# Mutating a minibinder against a MafI family immunity protein

The target is a MafI family immunity protein from Propionibacteriales, or possibly one domain of it.

Target sequence: MDLTSYEEIAGQLHGLLIRLDDRLPGKDITLIAEFIDANELGLALEQMADVLSEDEQPLAPDERADMLALVERMQMGNRVAGALRYCPPK

Starting minibinder: NPFFGNDAFVEFVEGNNDIPFVLGELADAQEIVAELIASLEAKVEELGGGEEAEALKEETHEAIVLYLWETKEQLHMERKQRKEERRRRRQ

The predicted pose of the binder on its target:
Amino acid sequence: MDLTSYEEIAGQLHGLLIRLDDRLPGKDITLIAEFIDANELGLALEQMADVLSEDEQPLAPDERADMLALVERMQMGNRVAGALRYCPPK
Amino acid sequence: NPFFGNDAFVEFVEGNNDIPFVLGELADAQEIVAELIASLEAKVEELGGGEEAEALKEETHEAIVLYLWETKEQLHMERKQRKEERRRRRQ
Repeated sequence: MDLTSYEEIAGQLHGLLIRLDDRLPGKDITLIAEFIDANELGLALEQMADVLSEDEQPLAPDERADMLALVERMQMGNRVAGALRYCPPK
Repeated sequence: NPFFGNDAFVEFVEGNNDIPFVLGELADAQEIVAELIASLEAKVEELGGGEEAEALKEETHEAIVLYLWETKEQLHMERKQRKEERRRRRQ
């Protein structure tokens, strides 16, 4: 994965943090941003999904689709998709 | 983590007797690890490049990720505890 792809994915993750600000605790937002800054983009997305899943936070269809598109782009396993099944529709 | 086995991490921390190992005040633990990371970064800069500097950069990155992972586990345990308390109150 090239540098341009890393920067695009990091930007998309930061955008998701803004969109999900009302559904993520502040300490988790900080942690996810720190994972992004450390170039651990997969761990950032996993933490985002795990927190949303554990709190059963609602997701709009576009929010869910954007997170799953990142899973595909980063060639991740089924963990995020599995976690997001616990998030009701918004 | 093959580069930060439990024994290697413990040996590094035991050289600094004041580093806390228990789940507790995250801000104090973060401050201690941040100082450690700054010291590693200073050593990388002192080396000025080459294989030694690149290896130390990798160790520094792994220390940062380990620190963030420990923070993740702490927050997870706190959420689990709050959910168990809510469940007990409804019984």

All structures and binding effects here are model predictions, and experiments might show something different.

## Trial 1: E73Q

The binder mutation E73Q is predicted to leave binding about the same. Neither glutamate nor its neutral counterpart glutamine makes steady contact with the target from this spot on helix 3. The neighboring K72 gains a hydrogen bond to target Q47 and a salt bridge to target D50, but with no clear benefit. The starting design remains the incumbent, the best design so far and the basis for the next trial.

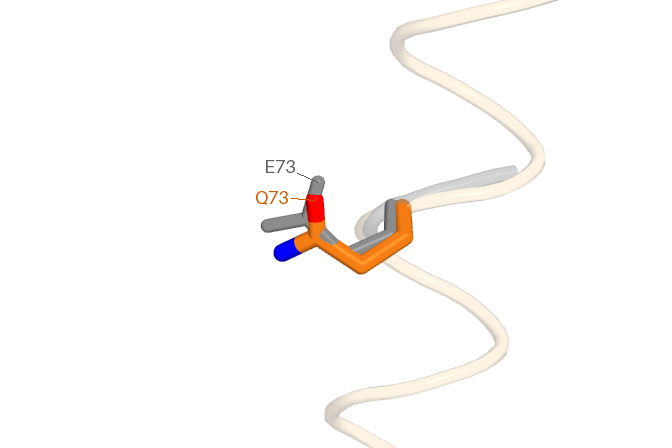
E73Q, with the old side chain in gray and the new one in orange; target residues, otherwise blue, are too distant to be drawn. In every panel, a dashed line is a polar contact in that particular model; the description keeps to bonds found in a majority of the models.

## Trial 2: V65I

V65I is predicted to diminish binding. Valine on helix 3 rests against target E40, and so does isoleucine, so the contacts do not explain the loss. The extra carbon may simply fit less comfortably beside that target loop. Valine stays.

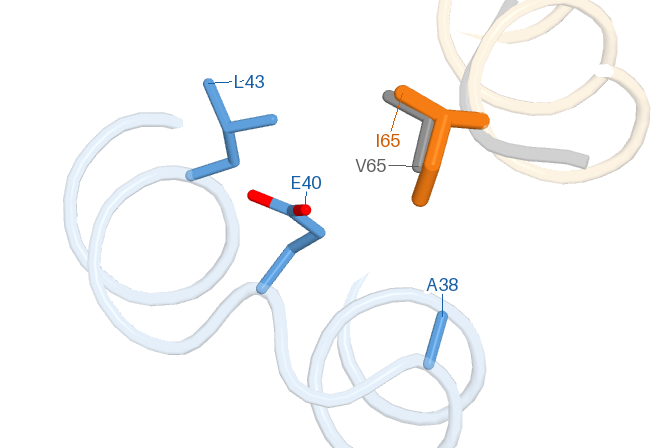
V65I with target residues A38, E40 and L43.

## Trial 3: T71H

With T71H, predicted binding diminishes sharply. The small threonine on helix 3 lies against target L31, while the histidine variant cannot be placed reliably on the target. A bulky, polar ring is probably a poor match for a close approach to leucine. The mutation is dropped.

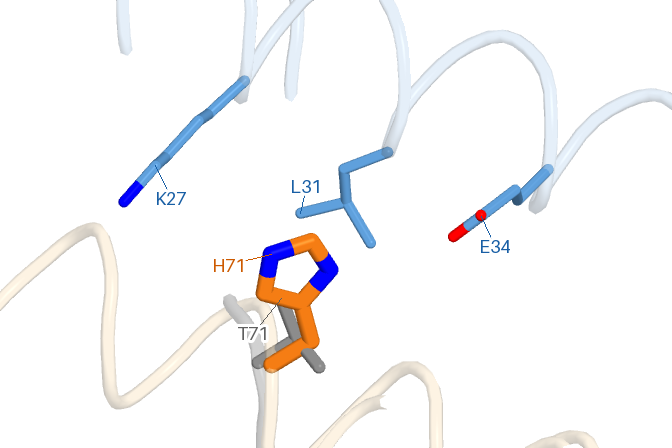
T71H with target residues K27, L31 and E34.

## Trial 4: W69D+K72R+K83Q

Together, W69D+K72R+K83Q are predicted to diminish binding greatly. In the incumbent, W69 touches target L43, K72 lies along target Q47, and K83 meets target E54 and hydrogen-bonds to its backbone. The variant has no dependable binding mode. It trades positive charge for negative near an acidic surface, which could hurt, but no single mutation can be blamed. None is kept.

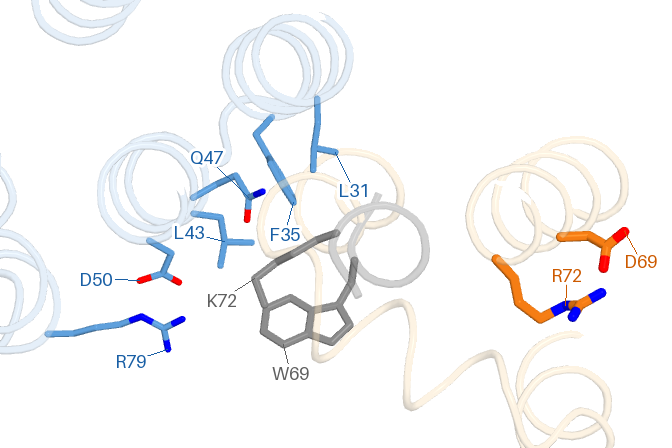
K72R and W69D, laid onto the earlier design's pose, with target L31, F35, L43, Q47, D50 and R79.

## Trial 5: W69V+K72N+R79N

W69V+K72N+R79N is also expected to diminish binding severely. Binder R79 normally forms salt bridges with target D28 and E54 and leans on target V51. Asparagine has neither the charge nor the reach for that role, and positions 69 and 72 get shorter at the same time. Any of these losses might explain why the modelled complex becomes uncertain. The incumbent stands.

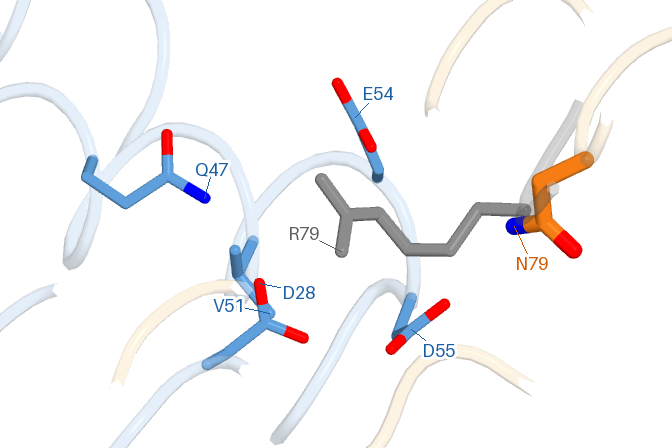
R79N, laid onto the earlier design's pose, with target D28, Q47, V51, E54 and D55.

## Trial 6: L68V

L68V alone is predicted to diminish binding drastically. This helix 3 leucine nestles among target L31, E34 and F35, a largely hydrophobic patch on a helix. With valine, no convincing arrangement of the two proteins emerges. Valine is hydrophobic too, but it is shorter and branches next to the backbone, so the patch seems to demand a particular shape. Leucine is retained.

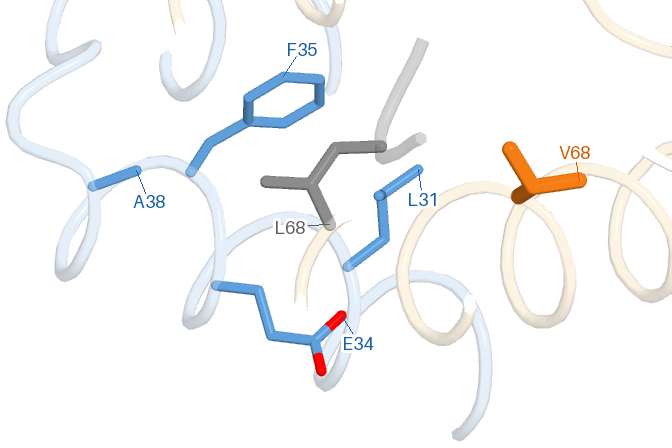
L68V, laid onto the earlier design's pose, with target L31, E34, F35 and A38.

## Trial 7: L68F+K72Q+K83E

The model predicts that L68F+K72Q+K83E diminishes binding by a wide margin. It offers no trustworthy complex to inspect. Phenylalanine could crowd the patch that L68 occupies, glutamine removes the charge beside target Q47, and glutamate at 83 could repel target E54. These possibilities cannot be separated, and the set is discarded.

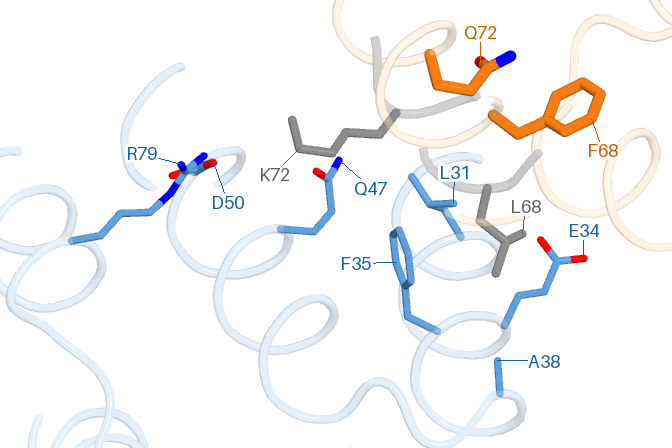
L68F and K72Q, laid onto the earlier design's pose, with target L31, E34, F35, A38, Q47, D50 and R79.

## Trial 8: K72T

K72T greatly diminishes predicted binding. Binder K72 contacts target Q47 but also sits near the like charge of target R79, so removing its charge could in principle relieve some repulsion. Yet the threonine variant has no well-defined position on the target. Lysine's length, or its attraction to nearby acids such as target D50, probably outweighs that repulsion. K72 stays.

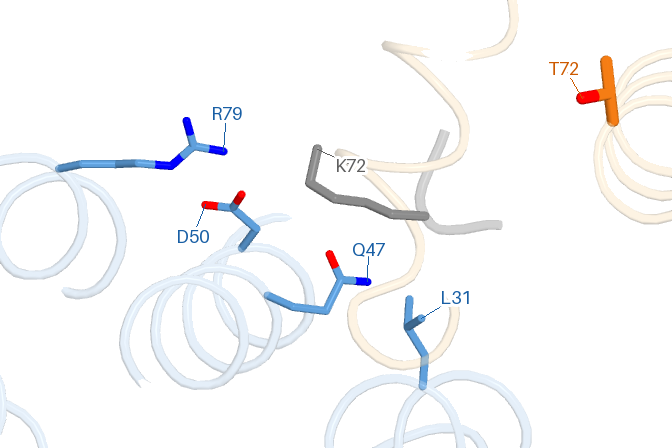
K72T, laid onto the earlier design's pose, with target L31, Q47, D50 and R79.

## Trial 9: L68V+K72R+L75K

For L68V+K72R+L75K, binding is predicted to diminish steeply. Binder L75 lies against target K27 and D28, where a lysine could be repelled by one and attracted by the other. The variant's placement is too uncertain to tell. Since L68V was very damaging alone, this trial says little about its two companions, and none is adopted.

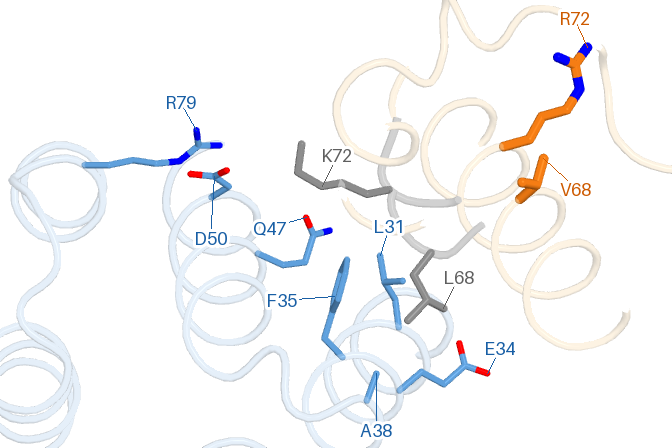
K72R and L68V, laid onto the earlier design's pose, with target L31, E34, F35, A38, Q47, D50 and R79.

## Trial 10: V65Y+L75Y+R79V

V65Y+L75Y+R79V is predicted to diminish binding heavily. Large tyrosines replace the compact binder side chains that meet target E40, K27 and D28, while valine cannot make the salt bridges of binder R79. Crowding and lost charge pairing are both plausible reasons why no reliable complex is found. The incumbent is unchanged.

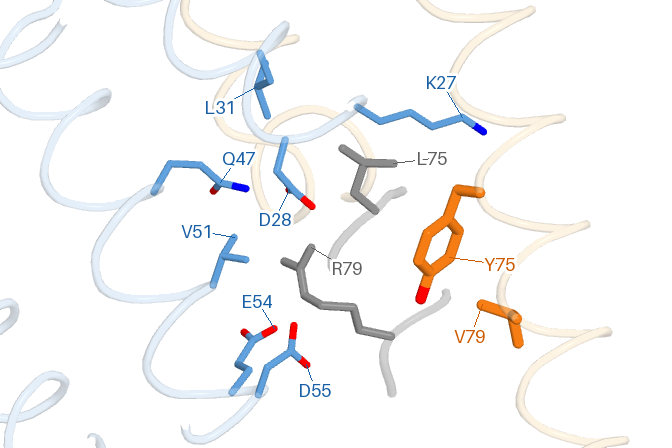
R79V and L75Y, laid onto the earlier design's pose, with target K27, D28, L31, Q47, V51, E54 and D55.

## Trial 11: H76Y

Computed binding diminishes with H76Y. Histidine on helix 3 hydrogen-bonds to target E54, whereas tyrosine only rests against it. Tyrosine can also donate a hydrogen bond, but its hydroxyl lies farther from the backbone and may miss the geometry that histidine achieves. H76 is kept.

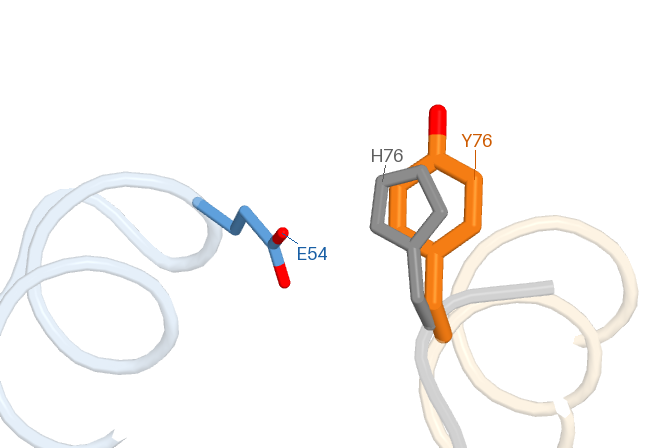
H76Y with target residue E54.

## Trial 12: W69K

W69K is predicted to boost binding. Tryptophan on helix 3 sat against target L43, while lysine only grazes target F35 and L43. Binder H61 also loses its hydrogen bond to target E40, so the contacts do not account for the gain. A flexible, positive side chain may suit the edge of this acidic surface better than a bulky ring. The earlier aspartate and valine here came with other mutations and cannot test that idea. The W69K design becomes the incumbent.

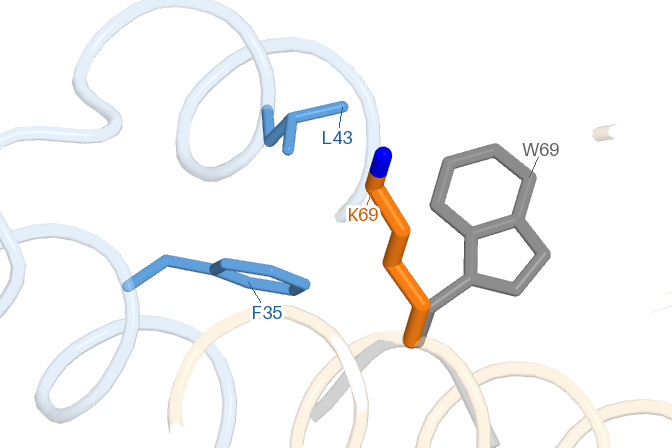
W69K with target residues F35 and L43.

## Trial 13: F9I+H61S+L75F

Against the new incumbent, F9I+H61S+L75F is expected to diminish binding greatly. Binder F9, on helix 1, has no steady target contact, while H61 touches target A38 and L75 touches target K27 and D28. The variant cannot be positioned with confidence. Serine may fall short, phenylalanine may crowd, or F9I may disturb the binder's own fold. All are dropped.

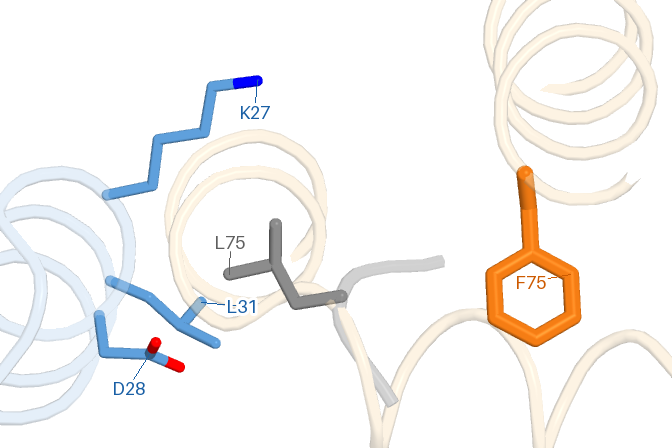
L75F, laid onto the earlier design's pose, with target K27, D28 and L31.

## Trial 14: K72M

Predicted binding diminishes dramatically with K72M. Methionine is long and unbranched, so it might mimic the way lysine lies along target Q47, yet the complex becomes unreliable. Taken with K72T, this suggests that length is not enough and the charged amino group matters. Arginine appeared here only alongside other mutations, leaving open whether another positive side chain would serve. Lysine remains.

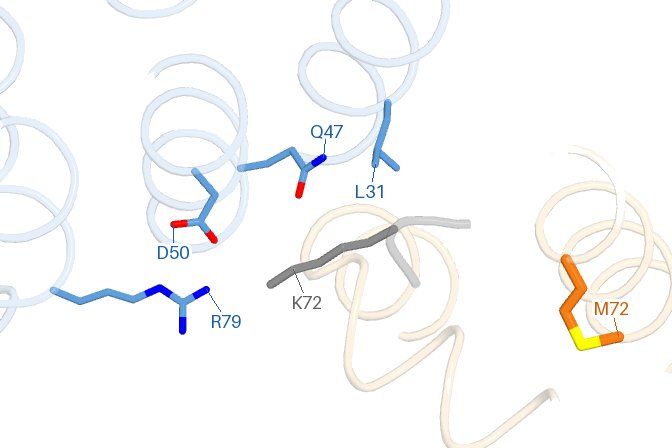
K72M, laid onto the earlier design's pose, with target L31, Q47, D50 and R79.

## Trial 15: V65I+E78S+R79A

V65I+E78S+R79A is predicted to diminish binding substantially. V65I, beside target E40, was already unfavorable alone, and binder E78 only brushes target K27. Alanine at 79 cannot form the salt bridges to target D28 and E54, which may be why the variant has no clear binding mode, though its effect is not isolated. The incumbent holds.

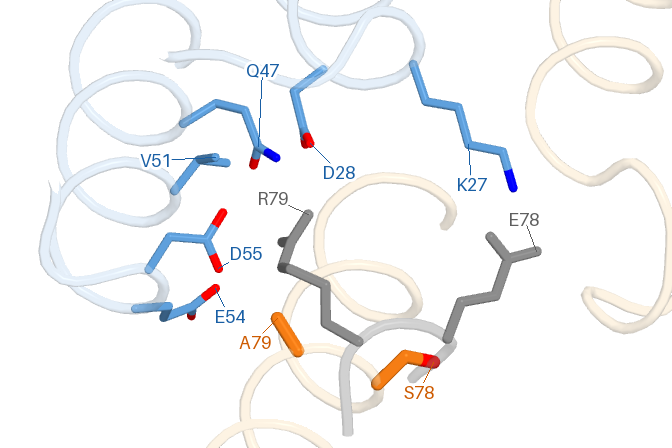
R79A and E78S with target K27, D28, Q47, V51, E54 and D55.

## Trial 16: L68I+K69R+H76W

Combining L68I+K69R+H76W diminishes modelled binding severely. Isoleucine brings valine-like branching to the patch at target L31 and F35, and tryptophan puts a larger ring where histidine bonds to target E54. Both echo earlier unfavorable mutations, while K69R preserves the charge at a marginal contact. The resulting complex is too uncertain to apportion the loss, and nothing is carried forward.

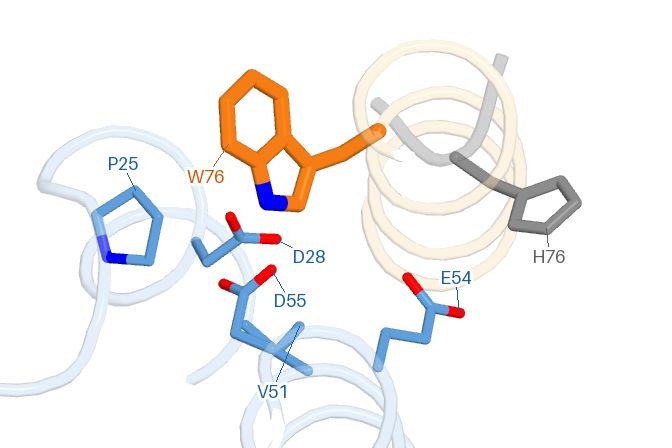
H76W, laid onto the earlier design's pose, with target P25, D28, V51, E54 and D55.

## Trial 17: V22T

V22T is predicted to diminish binding. Position 22 is on binder helix 2, and neither residue there makes steady target contact, so the interface offers no explanation. Replacing a methyl group with a hydroxyl might unsettle the binder's own packing. Valine stays.

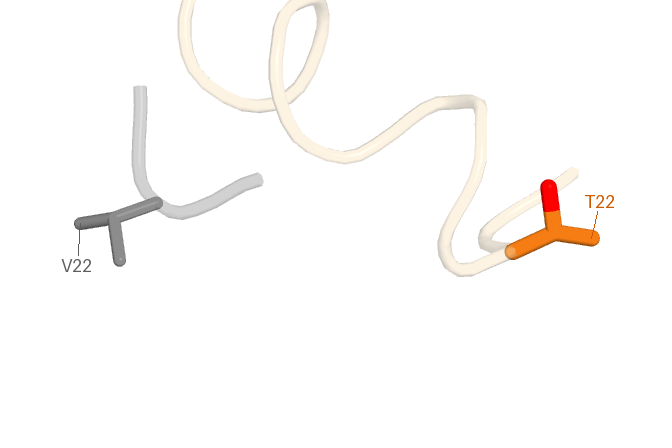
V22T, with the old binder laid onto the new pose and no target residue close enough to draw.

## Trial 18: D18N+L36E+E70V

D18N+L36E+E70V is predicted to boost binding. These binder positions lie in a loop, helix 2 and helix 3, respectively, and none has steady target contact before or after. The gain could be indirect, through the fold or a slightly less negative net charge, but no one mutation can be credited. All are kept in the new incumbent.

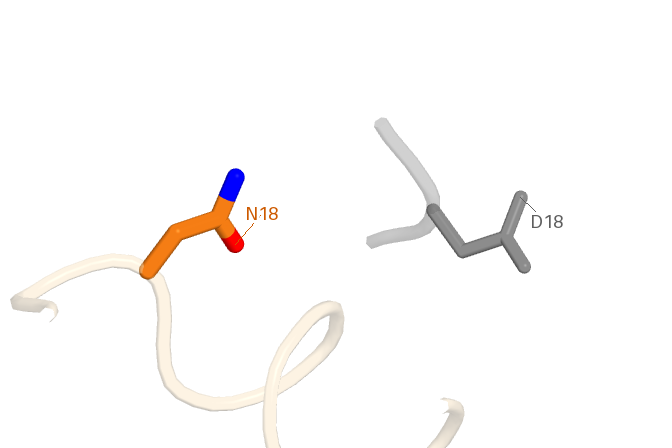
D18N, with the old binder laid onto the new pose and no target residue close enough to draw.

## The final design

The best design carries D18N+L36E+W69K+E70V. Together these mutations are predicted to boost binding greatly over the start, and the interface is modelled with confidence.

Final sequence: NPFFGNDAFVEFVEGNNNIPFVLGELADAQEIVAEEIASLEAKVEELGGGEEAEALKEETHEAIVLYLKVTKEQLHMERKQRKEERRRRRQ

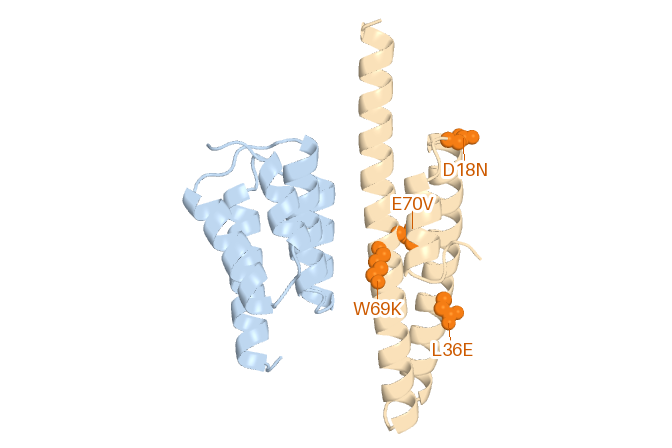
The final complex, with the target pale blue, the binder pale orange and side chains that differ from the start as orange spheres.

## What this target wants from a binder

The predictions favor a helix that pairs compact hydrophobic side chains with positive and hydrogen-bonding ones. Single mutations make the strongest case for leucine at binder position 68 against target L31, E34 and F35, a small residue such as threonine at 71 against target L31, and lysine at 72 beside target Q47. They also favor valine at 65 against target E40, histidine at 76 bonded to target E54, and lysine over tryptophan at 69.

The remaining contacts come from binder H61 on target A38, L75 on target K27, D28 and L31, R79 bridging target D28 and E54, and K83 bonded to the backbone of target E54. These look worth preserving, although they were changed only in combinations.

The predictions argue against shortening L68, removing the charge at 72, or enlarging positions 65, 71 and 76. Residues away from the interface also deserve care, since mutations there moved predicted binding in both directions.